# Side-chain substitutions in a minibinder against a bacterial YaeQ family protein

The target was a bacterial YaeQ family protein, of which the sequence used may represent one domain. Its binding site lay mostly on β-strands, where hydrophobic and uncharged polar side chains were accompanied by several acidic residues. The binder was a 93-residue minibinder. All structures and binding effects described here were computed, not measured.

Target sequence: MAQKATIYKVELSVCDMDRHYYETHKLTVAKHPSETDERLMVRVLAFALNAHENLEMTKGLSTDDEPDIWQKSLSGELELWVALGLPSEKVVRQSCGKSNKVIVYSYGGRTAEMWWDKIKTKTTRFDTLRVMNFSEKDTCDLGELACRSMKLQVNIQDGEVMVSVDETIVYVTPIEWKSAG

Starting binder: SSDDIEGTRLLVNIFKIYDDGTIRKVEEFEVAVDANGEYKKIVRERIREAKEKYGEIVAQLLLEGNFEEAKRFLREIVREGFRKLRENRERQQ

Predicted structure:
Amino acid sequence: MAQKATIYKVELSVCDMDRHYYETHKLTVAKHPSETDERLMVRVLAFALNAHENLEMTKGLSTDDEPDIWQKSLSGELELWVALGLPSEKVVRQSCGKSNKVIVYSYGGRTAEMWWDKIKTKTTRFDTLRVMNFSEKDTCDLGELACRSMKLQVNIQDGEVMVSVDETIVYVTPIEWKSAG
Amino acid sequence: SSDDIEGTRLLVNIFKIYDDGTIRKVEEFEVAVDANGEYKKIVRERIREAKEKYGEIVAQLLLEGNFEEAKRFLREIVREGFRKLRENRERQQ
């Protein structure tokens, strides 16, 4: 029998004081059999950090042709491409060629640092590329929040993030490894 | 005109950080935000063991029509909360 994606219902309340964005999103998110709780929660947080009425989750497995999250204009132009993980230089280059803005959210501790050391000089020319990193502790703490039905509250100020579910608060500090020009 | 809120809601959490680094919510309240981004009133409040009742202060400012002062106060609460979280992180390193 083929394994099926598990459906998560997320009521996501975004209170972003940096962008002055205050909205609640009701998301139905498919968690793939190969996806960890950690990756799922990083996907949800990445959505919150870029929340917009036209922002959409994809099928949740980044490919050369499809990010984890994207935003399209009314004419179908890719305005934002959001990728999670440690994409190759080729994938980054292709993404930057397809979208007006690209954000990579890397994580995985030392593995992510080694990836960045290998790729950073090769991505310097991409003025539309932003690269972020979540610490291993932060993504571990995030992953522990995962459940099939979540009311998630995200507060953002000065690039610092507080994620709340029930009585639990997780503090997340995304680190910028490369700014967009 | 206590119940005609149709806008979005800003959830505010007040918390305490203990010596061992654990974090506990001590007050939670929601502020109604209209389509223009103006803060209107407290719509829900839960107090556990808060020494300072921030929700009541915000509610009083809003009742008095001191909307800009309420907004400034809320921003400072949130900023102070993040400062405490940052300091807690630094203590644990």

In the starting model, binder helix 2 presented V78, F82 and L85 to a surface that included target M17, M162 and Y171, while binder R79, R86 and R89 formed salt bridges. Binder strands 1 and 2 added contacts with target Y22, Q153 and I169, among others. Each candidate was made from the best design so far, called the parent.

## 1. F82->D and R89->M

With F82->D and R89->M, both in helix 2, the binder was predicted to bind far more weakly. In the parent, F82 lay against target N155, Q157, E160, V161, M162 and Y171, and R89 formed a salt bridge with target D138 and hydrogen bonds to T173 and the Y171 backbone. The candidate could not be placed reliably. Exchanging a ring for a carboxylate near target E160 and removing the arginine's charge could both have been costly.

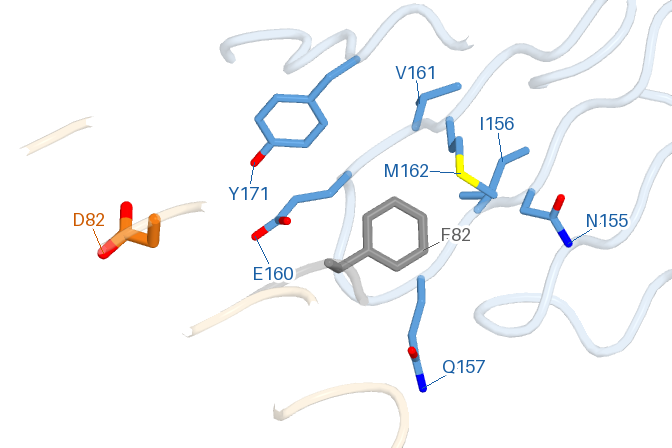
F82->D overlaid on the parent's pose, with the old side chain gray, the new one orange and target residues, including E160, M162 and Y171, blue. The close-ups each come from a single predicted structure, whose polar contacts are dashed; the text follows the consensus of the predictions, so the two can differ.

## 2. V78->D and R89->H

Computed binding went down sharply with V78->D and R89->H in helix 2. Binder V78 had rested against target M17 and Q157, and no dependable complex emerged for the candidate. Aspartate is expensive to bury beside methionine, and histidine, shorter than arginine and mostly neutral, would probably not sustain the salt bridge to target D138.

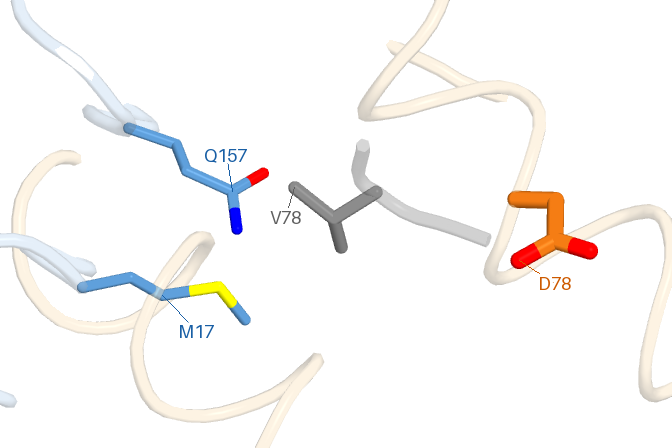
V78->D on the parent's pose, beside target M17 and Q157.

## 3. N13->L and F82->N

N13->L in strand 1 and F82->N in helix 2 were together predicted to be strongly deleterious. Binder N13 had only grazed target Q153, N155, M162 and S164, whereas F82 was extensively packed. Loss of the ring therefore seemed the likelier cause, even with a neutral replacement, although the new pose was uncertain and the substitutions were not separated.

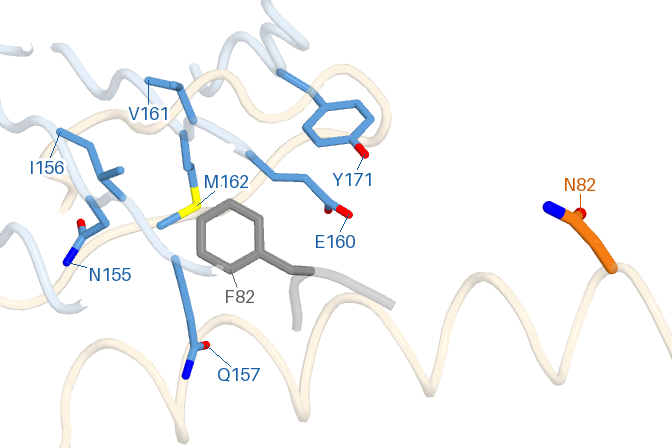
F82->N on the parent's pose, near target N155, Q157, M162 and Y171.

## 4. L11->H and R48->K

The candidate carrying L11->H in strand 1 and R48->K in helix 1 was far inferior by the score. Binder L11 had leaned on target Q153, and binder R48 had formed a salt bridge with target E167. The model gave no trustworthy new contacts. Lysine retains the positive charge, so the polar histidine may have been the more disruptive change.

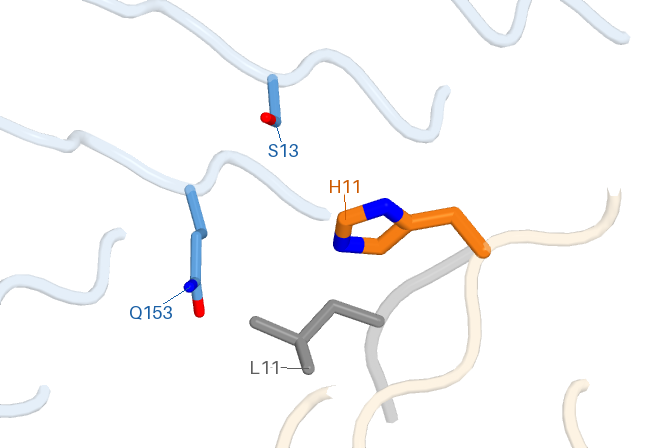
L11->H on the parent's pose, with target S13 and Q153.

## 5. L74->V and V78->L

Computed binding went up sharply with L74->V and V78->L in helix 2. Binder L74 had made no persistent contact, but V74 met target M17. Binder L78 kept the valine's contacts with target M17 and Q157 and also reached N155. Elsewhere, binder R75 settled against target M17, and binder R9 and N13 gained hydrogen bonds to target T24 and N155, respectively. Binder L10 lost target C15, and binder F82 lost target N155.

Redistributing aliphatic bulk across one helical turn plausibly improved the fit around the methionine. Both substitutions were carried forward.

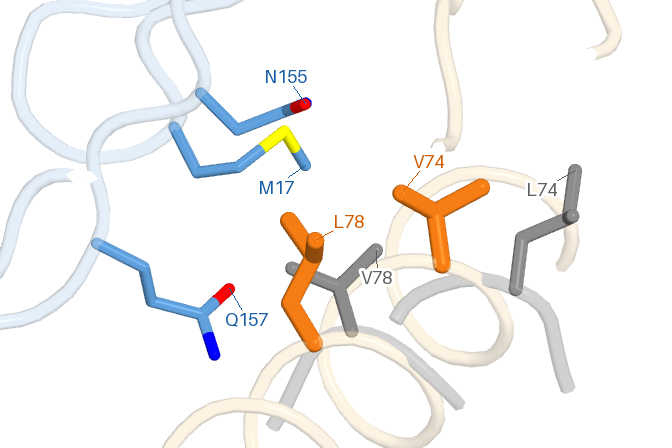
L74->V and V78->L with target M17, N155 and Q157.

## 6. Y39->F and L62->M

Y39->F in helix 1 and L62->M in strand 3 made the modelled interaction much stronger. Neither position touched the target consistently before or after, so their own contacts did not explain the gain. The pose shifted, however. Binder T8 gained a hydrogen bond to target S13 and packing against Y22 and E23, while the recently acquired hydrogen bonds of binder R9 and N13 disappeared, as did the contact of binder L10 with target Y22. An indirect effect through the binder's internal packing was possible. This candidate became the parent.

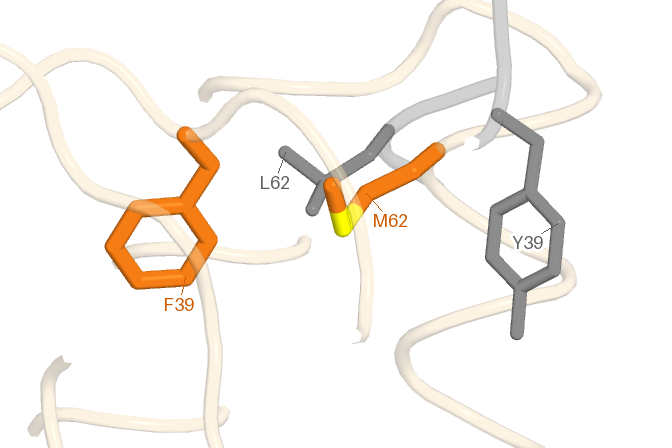
Y39->F and L62->M with the old binder overlaid on the new pose and no target residue near enough to draw.

## 7. S2->E and L11->F

The binder with S2->E in the N-terminal loop and L11->F in strand 1 was predicted to bind more weakly. Position 2 had no lasting contact in either form. In this parent, the L11 backbone hydrogen-bonded to target Q153 and N155. F11 packed against target S13 and Q153 but kept only the bond to N155. Binder T8 and N13 also lost hydrogen bonds, although F15 and K25 gained contacts. The bulkier ring may have disturbed the strand's alignment.

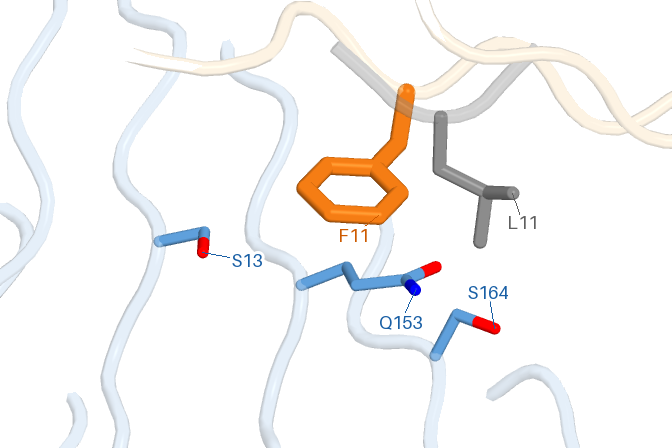
L11->F beside target S13, Q153 and S164.

## 8. R75->G

R75->G, alone in helix 2, was predicted to be deleterious. In this parent the arginine only brushed target Q157, and glycine made no stable contact. So small a loss at the interface explained little, but glycine's low helix propensity may have loosened the helix carrying binder V74, L78 and F82.

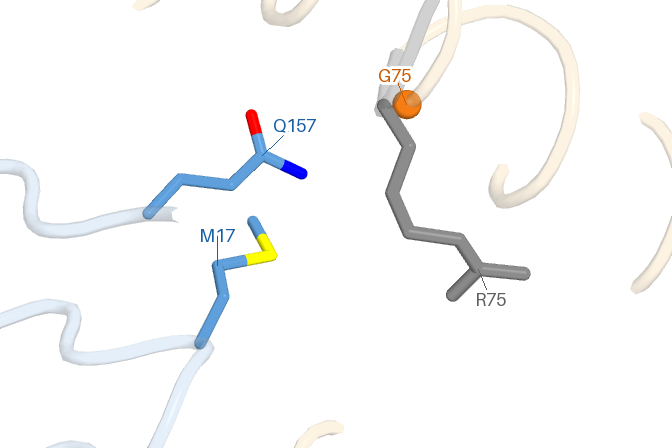
R75->G near target M17 and Q157.

## 9. F15->I and R46->H

The modelled interaction got weaker with F15->I in strand 1 and R46->H in helix 1. Binder F15 had packed against target I169, which the smaller isoleucine scarcely reached. Binder R46 had formed a salt bridge with target E167, and histidine offered no replacement. Binder T8 also lost contacts with target S13 and T24. Reduced hydrophobic contact, lost charge pairing or both could have been responsible.

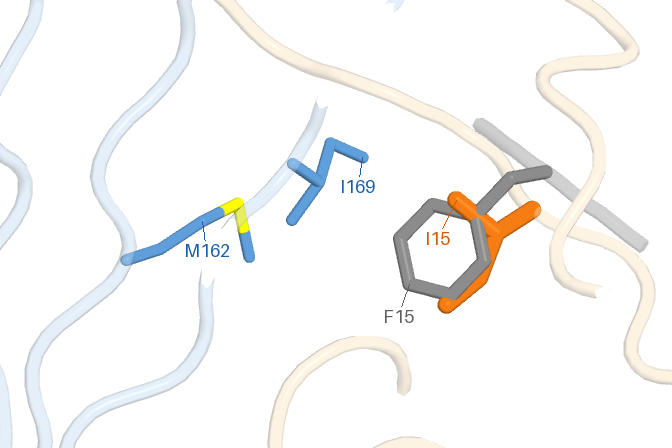
F15->I with target M162 and I169.

## 10. T8->N and F82->L

Combining T8->N, in the loop before strand 1, with F82->L in helix 2 lowered computed binding greatly. Binder T8 had hydrogen-bonded to target S13 and T24 and lain along Y22, E23 and T24. The candidate's placement was unreliable. Leucine is hydrophobic but may not have covered the patch occupied by the flat ring, and asparagine may not have reproduced the threonine's bonding geometry.

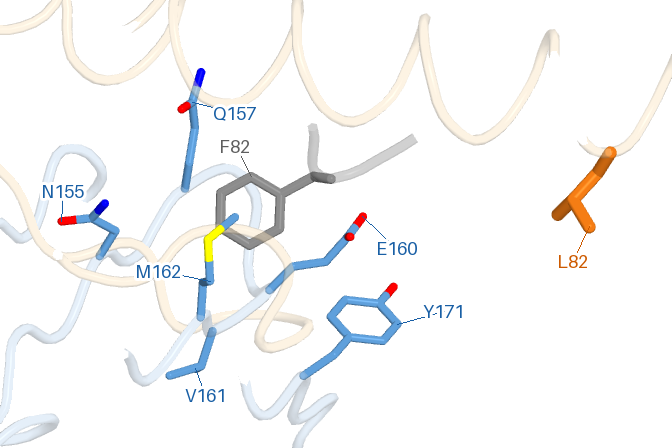
F82->L on the parent's pose, among target N155, Q157, M162 and Y171.

## 11. F82->R

F82->R by itself gave a candidate predicted to bind far more weakly. The parent's ring had been seated among target M162, Y171 and their neighbours, whereas arginine yielded no well-defined complex. This substitution isolated the importance of position 82 in helix 2. Although target E160 offered a possible charge partner, the patch appeared to prefer a nonpolar ring to a long, charged side chain.

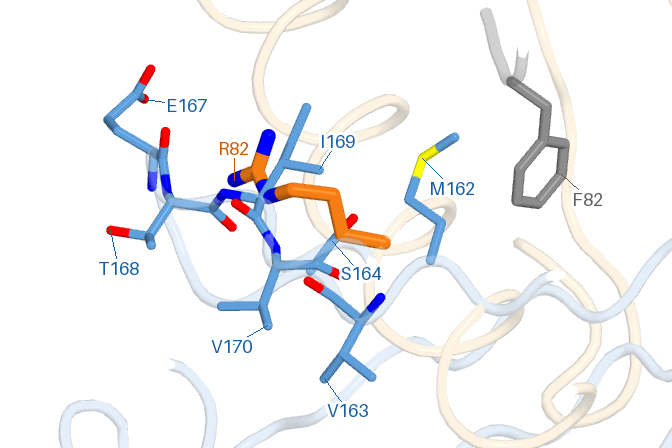
F82->R on the parent's pose, with target residues including M162, S164, E167 and I169.

## 12. L11->P and F82->W

The pair L11->P and F82->W was predicted to be highly deleterious. No binding mode could be assigned with confidence. Proline lacks an amide hydrogen and fits poorly in strands, so it may have broken the backbone bonds from binder strand 1 to target Q153 and N155. Tryptophan may also have been too large for the phenylalanine's place, but it was never tested without the proline.

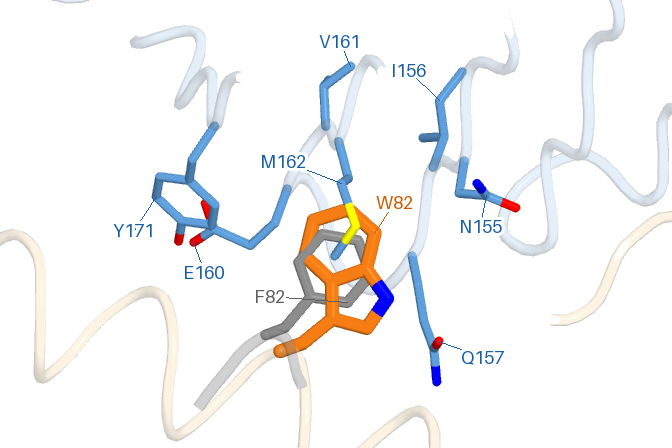
F82->W with target residues including Q157, E160, M162 and Y171.

## 13. N13->H and R46->D

N13->H in strand 1 with R46->D in helix 1 was far inferior by the score. Binder H13 still touched target S164 and I169 but lacked the asparagine's hydrogen bond to S164. The salt bridges from binder R46 and R48 to target E167 both vanished. Reversing a charge near that glutamate probably introduced repulsion, though the lost hydrogen bond may also have mattered.

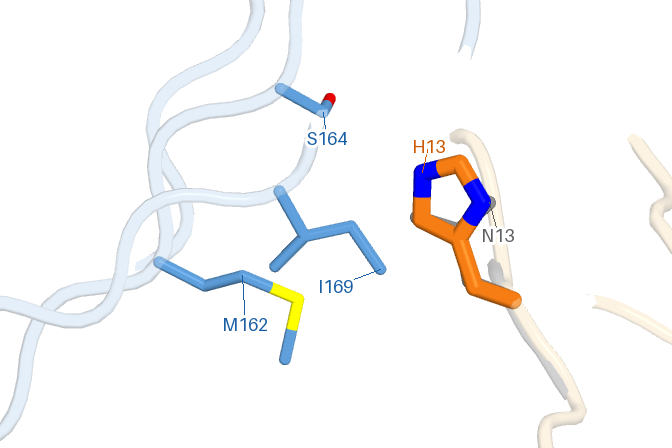
N13->H beside target M162, S164 and I169.

## 14. E64->I

With E64->I in strand 3, the binder was predicted to bind more tightly. Neither side chain held a contact with the target, so the effect appeared indirect. Isoleucine favors β-structure and may have steadied the strand, and removing a negative charge may have suited the acidic site.

The pose shifted again. Binder N13 gained a hydrogen bond to target Q153, binder I23 met target I169, and binder K25 formed a backbone-to-backbone hydrogen bond with target E167. Binder T8 left target S13, Y22 and E23. The substitution was carried forward.

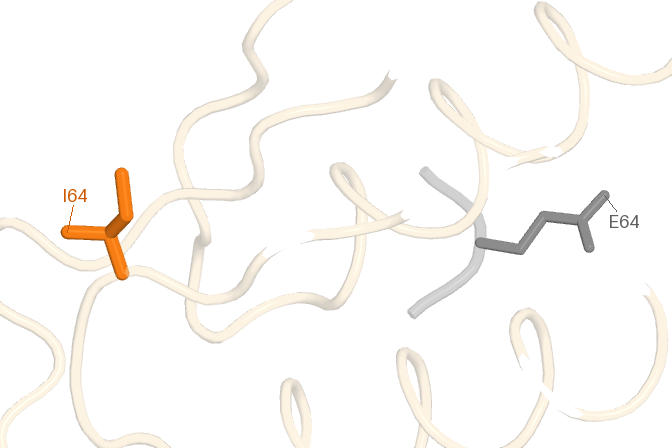
E64->I with the old binder overlaid on the new pose and no target residue within drawing range.

## 15. L61->A and L78->V

L61->A in strand 3 and L78->V in helix 2 were together predicted to be about neutral. Binder position 61 hydrogen-bonded to target N155 through its backbone with either side chain, which may explain the tolerance. Binder L78 had contacted target N155 and M162, and V78 contacted N155 and Q157. Either aliphatic residue seemed adequate in this pose, although offsetting effects could not be excluded. The parent was retained.

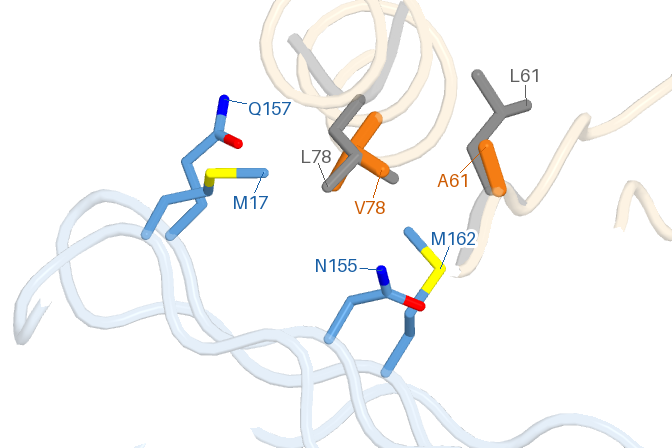
L78->V and L61->A with target M17, N155, Q157 and M162.

## The final design and what the predictions favored

The best design was candidate 14, which carried Y39->F, L62->M, E64->I, L74->V and V78->L. It was far superior to the starting binder by the score, and its interface was predicted with confidence.

Final binder: SSDDIEGTRLLVNIFKIYDDGTIRKVEEFEVAVDANGEFKKIVRERIREAKEKYGEIVAQLMLIGNFEEAKRFVREILREGFRKLRENRERQQ

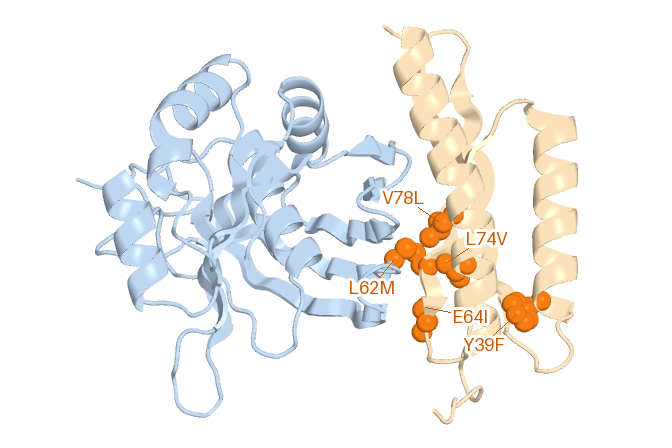
The final complex, with the target pale blue, the binder pale orange and side chains that differ from the start as orange spheres.

The predictions favored a hydrophobic face on binder helix 2, centred on phenylalanine at position 82. Together with binder L85, it covered target M162 and Y171. Aliphatic residues completed the face, with valine at 74 against target M17 and leucine or valine at 78 against target N155. Arginines flanked it: binder R75 hydrogen-bonded to the target M17 backbone, and binder R86 and R89 paired with target E160 and D138. Positions 85 and 86 were never varied, and 89 was never varied alone.

The binder's strands supplied the remaining major contacts. In the final pose, binder Q60 and the L61 backbone hydrogen-bonded to target N155, binder M62 lay against target S13, C15, Q153 and V154, and binder L63 met target Y22. Hydrophobic F15 and I23 of the binder covered target I169, while polar N13 and K25 added hydrogen bonds. Because the pose moved after substitutions at positions without target contacts, such positions also merited attention.

The predictions disfavored arginine at 82 and glycine at 75, and every candidate that replaced F82 fared far worse. With less certainty, since the evidence came from paired substitutions, they also argued against aspartate at 46 or 78, against replacing N13, F15 or R89, and against histidine, phenylalanine or proline at 11 while that position lay in the interface.